# Reading a nanobody interface on a response regulator receiver domain

Target, a response regulator receiver domain-containing protein from Alphaproteobacteria: MTDQPLITIVDDDAGIRSSLDGLVRSLGYRVALFDSAEGFLESQAASECDCVVSDVQMPGGMTGIELISALKATGRTVPIILISAFTGQDARAEAQKAGAYCALRKPFDGEDLVTCIERALTD

Starting nanobody: QLQLVESGGGLVQAGGSMRLSCAASRNIINYAVGWHRQAPGKQRELVAKIGRKFTIYADSVKGRFTISRDNTKNTVYLQMNSLKVEDTAVYYCAAHDVDTGESYWGQGTQVTVSS

Folding the sequences together gives this model.
């Protein structure tokens, strides 16, 4: 039984980070924010978080799909939710094949993210 | 459809204890179930939430309130200790189906804490 789950948000867009921070905190979760996958991987949150919400495309750095692989290489089994601006159904299938727990296409309904998070924490 | 029925509310003196129950019409193992409250003139706020593997408490109630679940009775409880006048509110049970995204709410039960 996890008390006050920690949700990590990884997105290079400050406005999206702020919006997701507010939404996820309003549901009672703790939040840690990162503007890059590398920063997240170097942090204590990488070993402590219960769920990761990551953008796929983060220019100049590791993608959200590469983040899934990097976390697996460290032995972590934390669920990762990817958010993407990708068009078409192939982007969601690619994210799930790479090991994403859930994939959301931008723009997404905040309720859909909430459902993904709570399902990830329940499984 | 999931139906939620709250019980256990009423009048209690400050410093006292009370337990609320939320009986569900079916198995709730795949739900995140929580208690919310709304005091007069205030917005509804989360009090506590329980999932299969996690719990959440609002800062204002942590250490005084305990949420628990009995899956054999399809019931979620809120044990409220060291009650304060500011805990006075209508308490609502809410369940969020983590598979479908649908949410369900009870009708609420009044808790009144007198000084």
């Amino acid at each position: 039984m996890t008390d006050q789950p920690l949700i990590t948000i990884v997105d290079d867009d400050a406005g999206i980070r702020s919006s997701l921070d507010g939404l996820v905190r309003s549901l009672g979760y703790r939040v840690a924010l990162f503007d890059s996958a590398e920063g997240f991987l170097e942090s204590q949150a990488a070993s402590e978080c219960d769920c990761v919400v990551s953008d796929v495309q983060m220019p100049g750095g590791m993608t959200g799909i590469e983040l899934i692989s990097a976390l697996k290489a460290t032995g972590r089994t934390v669920p990762i939710i990817l958010i993407s601006a990708f068009t078409g159904q192939d982007a969601r299938a690619e994210a799930q094949k790479a090991g994403a727990y859930c994939a959301l296409r931008k723009p997404f309904d905040g309720e859909d993210l909430v459902t993904c998070i709570e399902r990830a924490l329940t499984d | 459809q999931l139906q939620l029925v709250e019980s256990g509310g009423g009048l209690v003196q400050a410093g006292g204890s009370m337990r609320l129950s939320c009986a569900a019409s079916r198995n709730i193992i795949n739900y995140a179930v929580g208690w919310h409250r709304q005091a007069p003139g205030k917005q509804r706020e989360l009090v506590a939430k329980i999932g299969r593997k996690f719990t959440i408490y609002a800062d204002s109630v942590k250490g005084r309130f305990t949420i628990s679940r009995d899956n054999t009775k399809n019931t979620v409880y809120l044990q409220m200790n060291s009650l304060k006048v500011e805990d006075t509110a209508v308490y609502y049970c809410a369940a969020h189906d983590v598979d479908t995204g649908e949410s369900y709410w009870g009708q609420g039960t009044q808790v009144t804490v007198s000084s």

Residues are numbered sequentially along each chain, without an antibody scheme. The site spans the target's N-terminal stretch (M1 to P5), a patch from L27 to Y29, and the C-terminal helix leading to D123. The nanobody's CDR2 pairs backbone to backbone with the N-terminal stretch and reaches both other regions, while CDR3 rests on the helix.

All structures and effects described here are computed, and none has been confirmed by experiment. Each mutant is built from and compared with the current lead, the best design so far, which at first is the starting nanobody.

## 1. What do I29L, K49Y and G51D do together?

They give a large predicted loss. In the current lead, K49 forms a salt bridge with target E118 and a hydrogen bond to the target's L27 backbone, while I29 and G51 only graze the site. The mutant cannot be placed reliably. Losing the lysine's charge is a plausible cause, though the mutations are not separated.

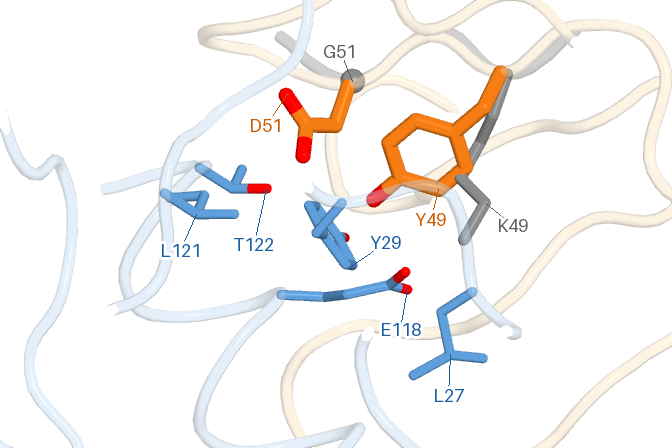
K49Y and G51D on the lead's pose near target L27, Y29 and E118, with old side chains gray, new ones orange and target residues blue. These views use one predicted model apiece and draw its polar contacts as dashes; the description keeps to bonds found in a majority of the models.

## 2. How does a mutant with T55K, I56V and V98T fare?

It is predicted to improve binding greatly and becomes the current lead. Position 55 keeps its backbone pairing with target T2 and Q4, and the smaller V56 gives up target P5. T98 stops packing against target T122 but adds a backbone hydrogen bond to target R119, as does binder D99. Binder K49 also gains a hydrogen bond to target Y29. These polar links may explain the gain, but no single mutation can be credited.

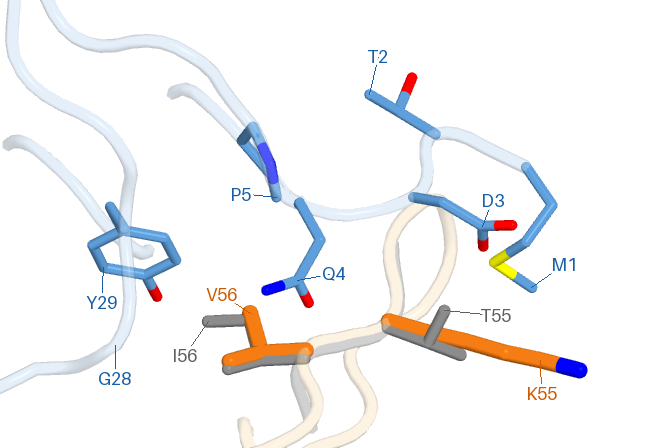
T55K and I56V beside target M1 to P5, G28 and Y29.

## 3. What follows from K49T, F54Y and Y57W?

The set is predicted to be very harmful. In the lead, K49 pairs with target E118, F54 nestles among target T2, P5, Y29 and L121, and Y57 has a backbone hydrogen bond to target Q4. No dependable pose emerges for the mutant. Threonine cannot form the salt bridge, and the enlarged aromatics may also fit poorly.

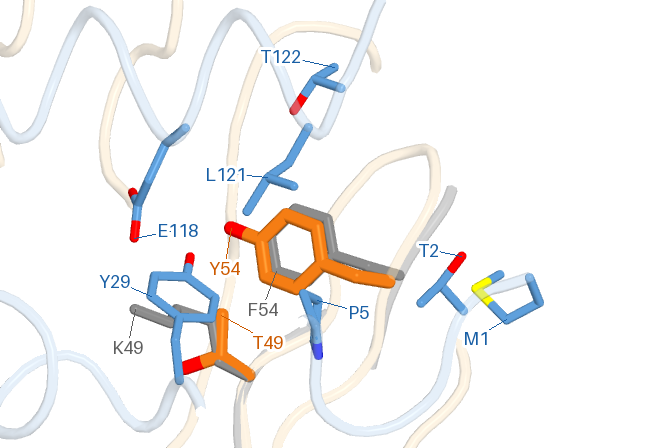
F54Y and K49T on the lead's pose, near target P5, Y29, E118 and L121.

## 4. What does H96E do alone?

It is predicted to impair binding severely. Binder H96 lies against target V114, T115 and E118 and hydrogen-bonds to T115 and E118. The mutant has no trustworthy placement, possibly because glutamate brings a negative charge next to the target's E118.

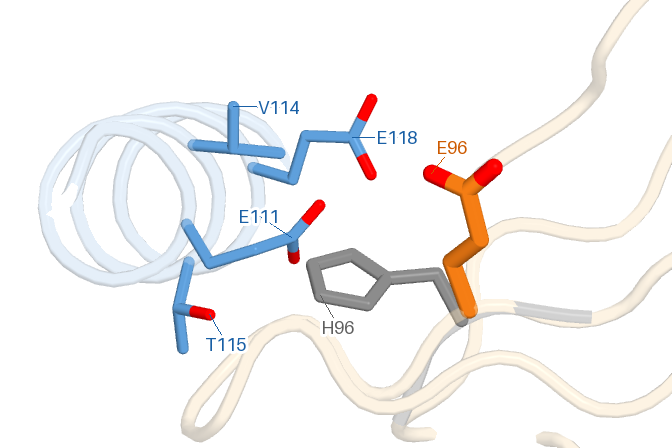
H96E on the lead's pose, facing target E111, V114, T115 and E118.

## 5. What is the effect of K55P?

A large predicted loss results. Binder K55 rests against target M1 and pairs its backbone with target T2 and Q4, whereas the mutant's pose is uncertain. Proline lacks an amide hydrogen and restricts the backbone, so it probably disrupts a pairing that both threonine and lysine support.

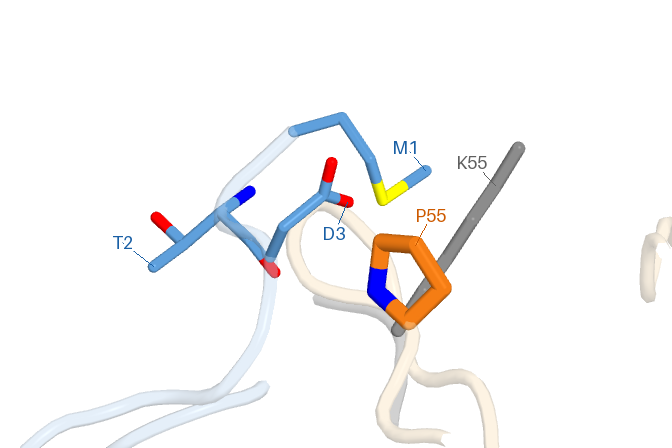
K55P on the lead's pose, alongside target M1, T2 and D3.

## 6. How do Y57I, H96I and D99T change things?

Together they are predicted to be very harmful. I57 retains the backbone bond to target Q4. I96, however, keeps only packing against target E118, losing histidine's hydrogen bonds, and T99 loses the backbone bond to target R119. A weaker polar hold on the helix is a likely explanation.

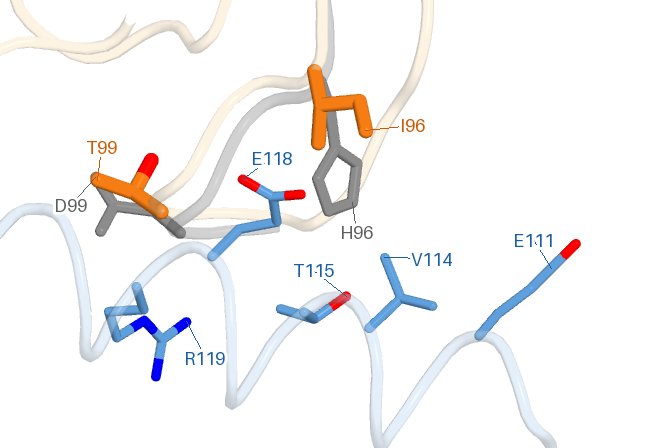
H96I and D99T by target V114, T115, E118 and R119.

## 7. What happens with F54R, V56T and T98F?

The predicted loss is large. In the lead, F54 and V56 both press against target Y29, and T98 meets target E118 and R119. The mutant yields no reliable complex. Charge in a largely nonpolar pocket, a more polar position 56 or bulk against the helix could each contribute.

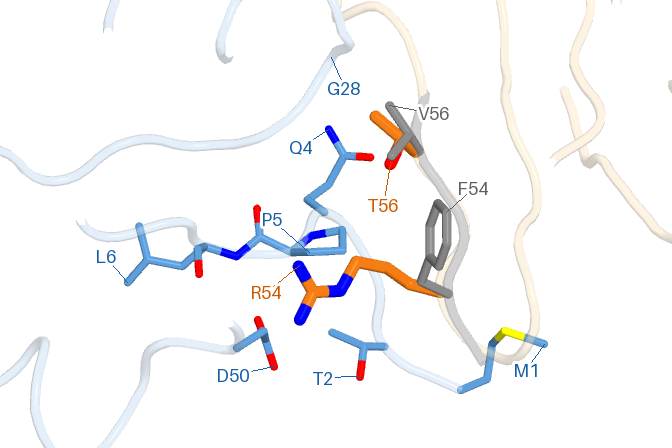
F54R and V56T on the lead's pose, near target T2, Q4, P5 and G28.

## 8. What comes of F54Y, K55T and Y57I?

They are predicted to impair binding greatly. Y54 keeps the ring's packing and adds hydrogen bonds to target Y29 and E118, while positions 55 and 57 keep their backbone bonds. Elsewhere, binder H96 loses packing with target V114 and T115, and binder K62 with target Q4. The new hydrogen bonds may come at the expense of the wider fit.

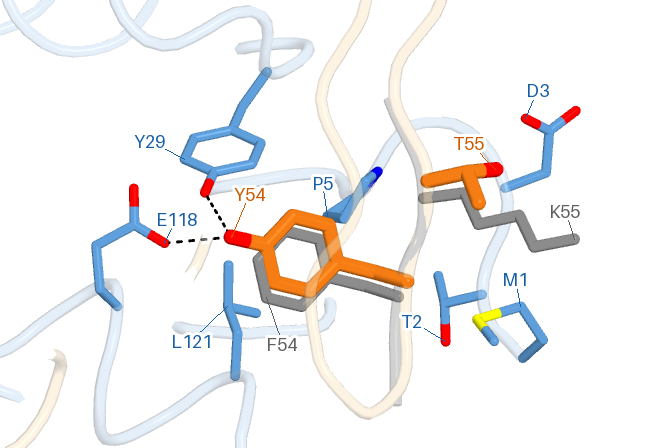
F54Y and K55T among target T2, P5, Y29, E118 and L121.

## 9. How does D97I compare with the current lead?

It brings a large predicted loss. Neither residue at position 97 touches the target steadily, yet binder R52 loses its hydrogen bond to target T122, and binder K53 and F54 lose packing with target D123 and T2, respectively. Direct contacts do not explain this; the aspartate may help shape CDR3.

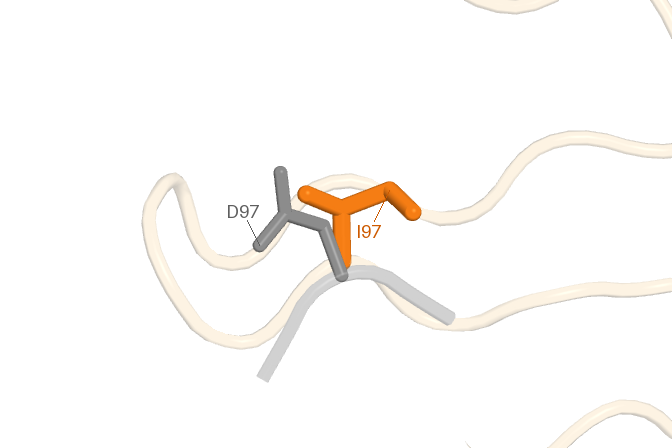
D97I, with no target residue close enough to draw.

## 10. What does A32V do?

It gives a predicted gain, and this mutant becomes the current lead. In CDR1, A32 only brushes target E118, whereas valine packs against it. The extra methyl groups probably fill a small gap beside the helix.

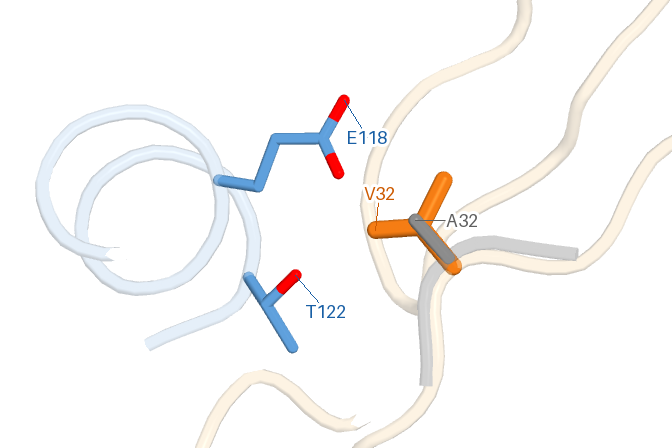
A32V next to target E118 and T122.

## 11. What is the result of K55T, V56I and H96L?

The combination is predicted to be harmful. T55 preserves the backbone pairing and I56 adds contact with target P5, but L96 retains only packing against target E118. Hydrogen bonds from binder K49 to target Y29 and binder Y57 to target Q4 also disappear. Leucine's inability to replace histidine's hydrogen bonds may be part of the cost.

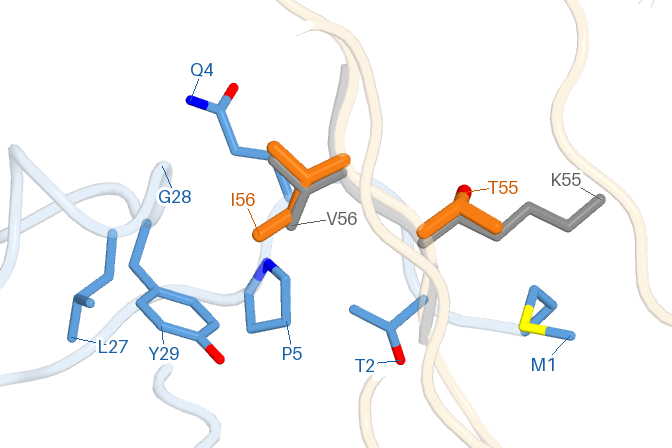
K55T and V56I near target T2, Q4, P5, G28 and Y29.

## 12. How do V56I, Y57I and H96I fare?

They produce a large predicted loss. I56 adds packing with target Q4 and P5, and I57 keeps its backbone bond. I96 scarcely reaches target V114 and E118, and binder K49 loses its hydrogen bond to target Y29. Extra CDR2 packing apparently cannot offset these losses.

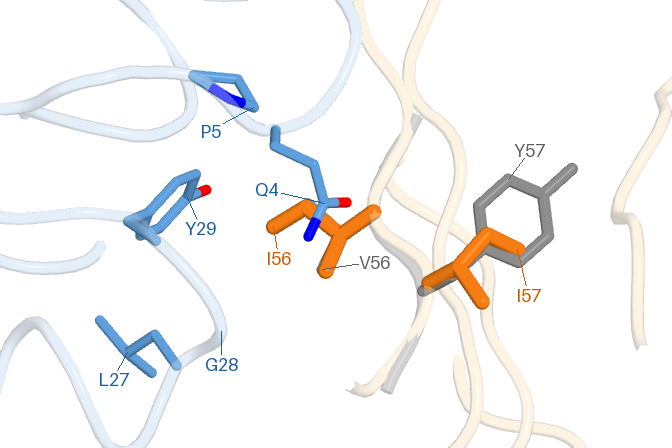
V56I and Y57I beside target Q4, P5 and L27 to Y29.

## 13. What do K53S, F54L and Y57H do?

They are predicted to impair binding severely. S53 trades target D123 for a hydrogen bond to target L121. L54 exchanges target T2 and L121 for T122, and H57 hardly meets target Q4. Binder R52 and K55 lose bonds to target T122 and Q4, respectively, suggesting that CDR2 loosens along its length.

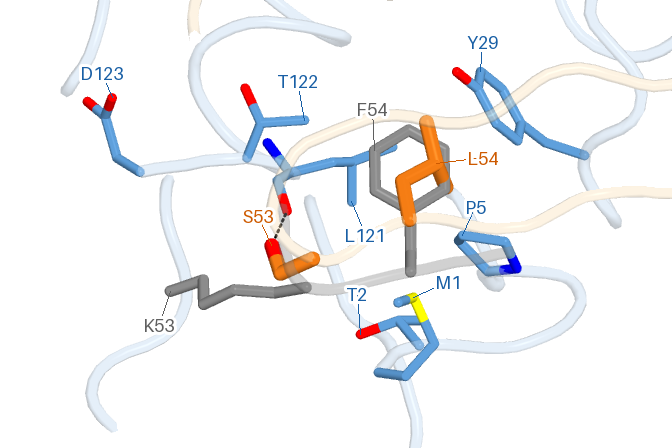
F54L and K53S among target T2, P5, Y29 and L121 to D123.

## 14. What happens with V32W?

The outcome is a predicted loss. Valine packs only against target E118; tryptophan also reaches target Y29 and L121 and hydrogen-bonds to the E118 backbone. Meanwhile, binder F54 shifts from target Y29 to D50, and binder R52 loses its bond to target T122. The large ring seems to displace CDR2 where valine fits beside it.

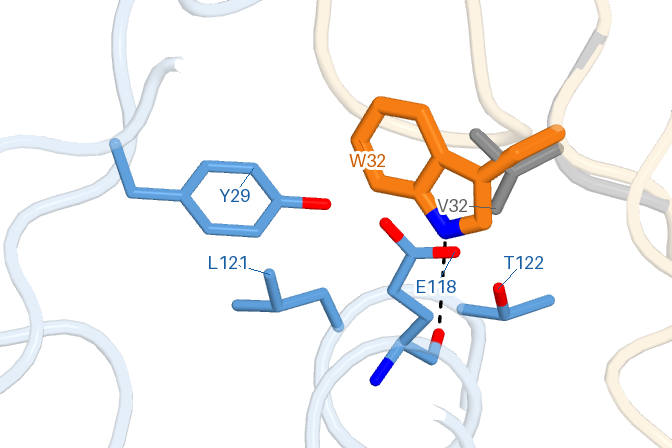
V32W by target Y29, E118, L121 and T122.

## 15. What follows from N30R, Y57D and G101N?

This mutant shows a large predicted loss. R30 finds no steady partner where asparagine skimmed target T122, while N101 gains packing and a hydrogen bond with target T115. D57 still bonds to target Q4 but puts a negative charge near target D3, and that repulsion may outweigh the additions.

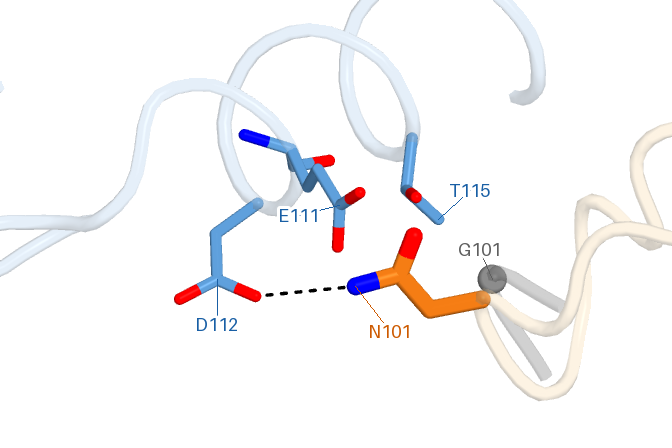
G101N near target E111, D112 and T115.

## 16. How does a mutant with K53M, F54M and K55N compare?

These mutations are predicted to be very harmful. In the lead, this CDR2 segment pairs with the target's N-terminal backbone and contacts target Y29, L121 and D123. The mutant cannot be positioned with confidence. Removing the aromatic ring and both positive charges may be responsible, in unknown shares.

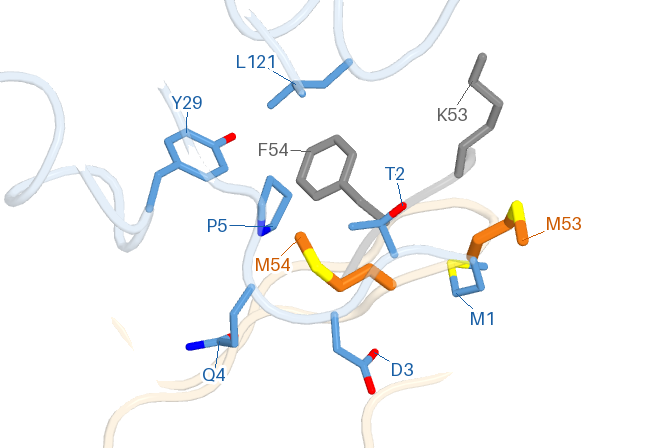
F54M and K53M on the lead's pose, by target M1 to P5, Y29 and L121.

## 17. What does K53S do by itself?

It is predicted to impair binding. Serine keeps the backbone pairing with target T2 but replaces lysine's packing and hydrogen bond at target D123 with a bond to the target's L121 backbone. A long, positive side chain probably suits the acidic chain end better. The greater loss in mutant 13 suggests that F54L, Y57H or both add harm there.

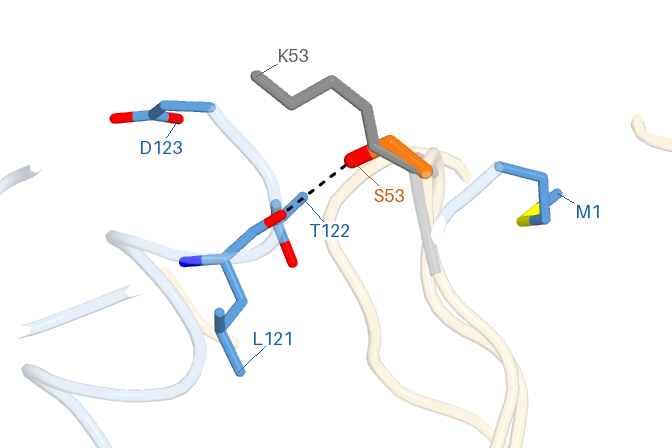
K53S beside target M1, L121, T122 and D123.

## 18. What is the effect of K53Q, Y57K and D99L?

A large predicted loss follows. The lead's K53, Y57 and D99 hydrogen-bond to target D123, Q4 and R119, respectively. Disturbing them together may weaken both sides of the site, but without a credible pose for the mutant the cause stays open.

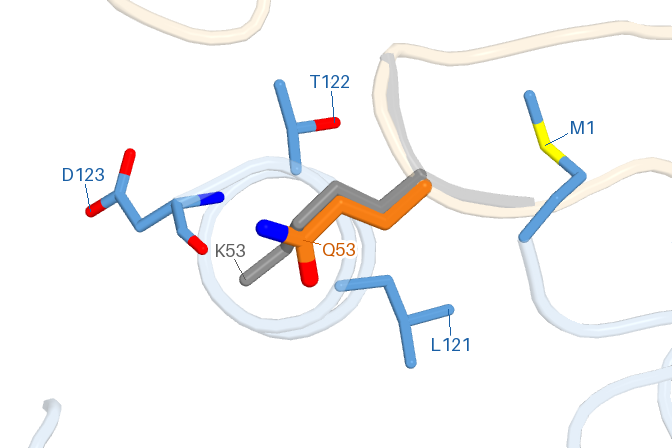
K53Q on the lead's pose, near target M1 and L121 to D123.

## The best design and what this target wants

The best design is mutant 10, which carries A32V, T55K, I56V and V98T and shows a large predicted gain over the start, with a confidently modelled interface.

Its sequence: QLQLVESGGGLVQAGGSMRLSCAASRNIINYVVGWHRQAPGKQRELVAKIGRKFKVYADSVKGRFTISRDNTKNTVYLQMNSLKVEDTAVYYCAAHDTDTGESYWGQGTQVTVSS

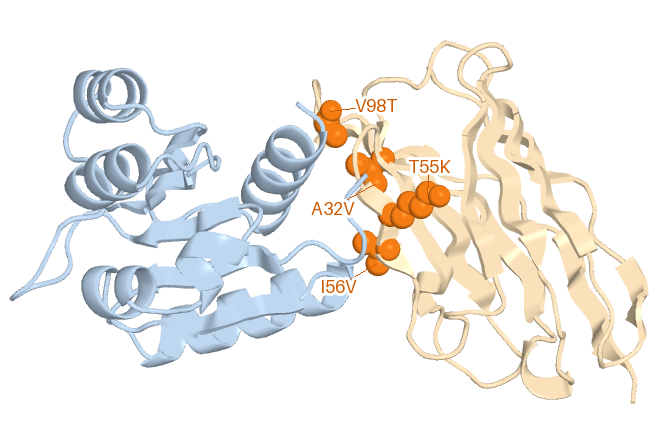
The whole final complex, with the target pale blue, the binder pale orange and the side chains changed from the start as orange spheres.

The predictions favor a CDR2 whose backbone at positions 53, 55 and 57 bonds to the target's N-terminal stretch, with a long, positive K53 reaching target D123. They also favor keeping positive K49 by target E118, aromatic F54 among target P5, Y29 and L121, a compact nonpolar residue at 56 and tyrosine at 57, although these preferences rest on combined mutations.

Along the target helix, the preferred binder has a modest nonpolar side chain at 32 and histidine at 96 for both packing and hydrogen bonds. It also has polar T98 and D99 near target R119, neither tested alone, and retains D97 despite its lack of steady contact.

The predictions argue against proline at binder position 55, tryptophan at 32, serine at 53, isoleucine at 97 and glutamate at 96, and less directly against aliphatic residues at 96 or negative charge at 57. New contacts tend not to pay when established ones are lost along the way.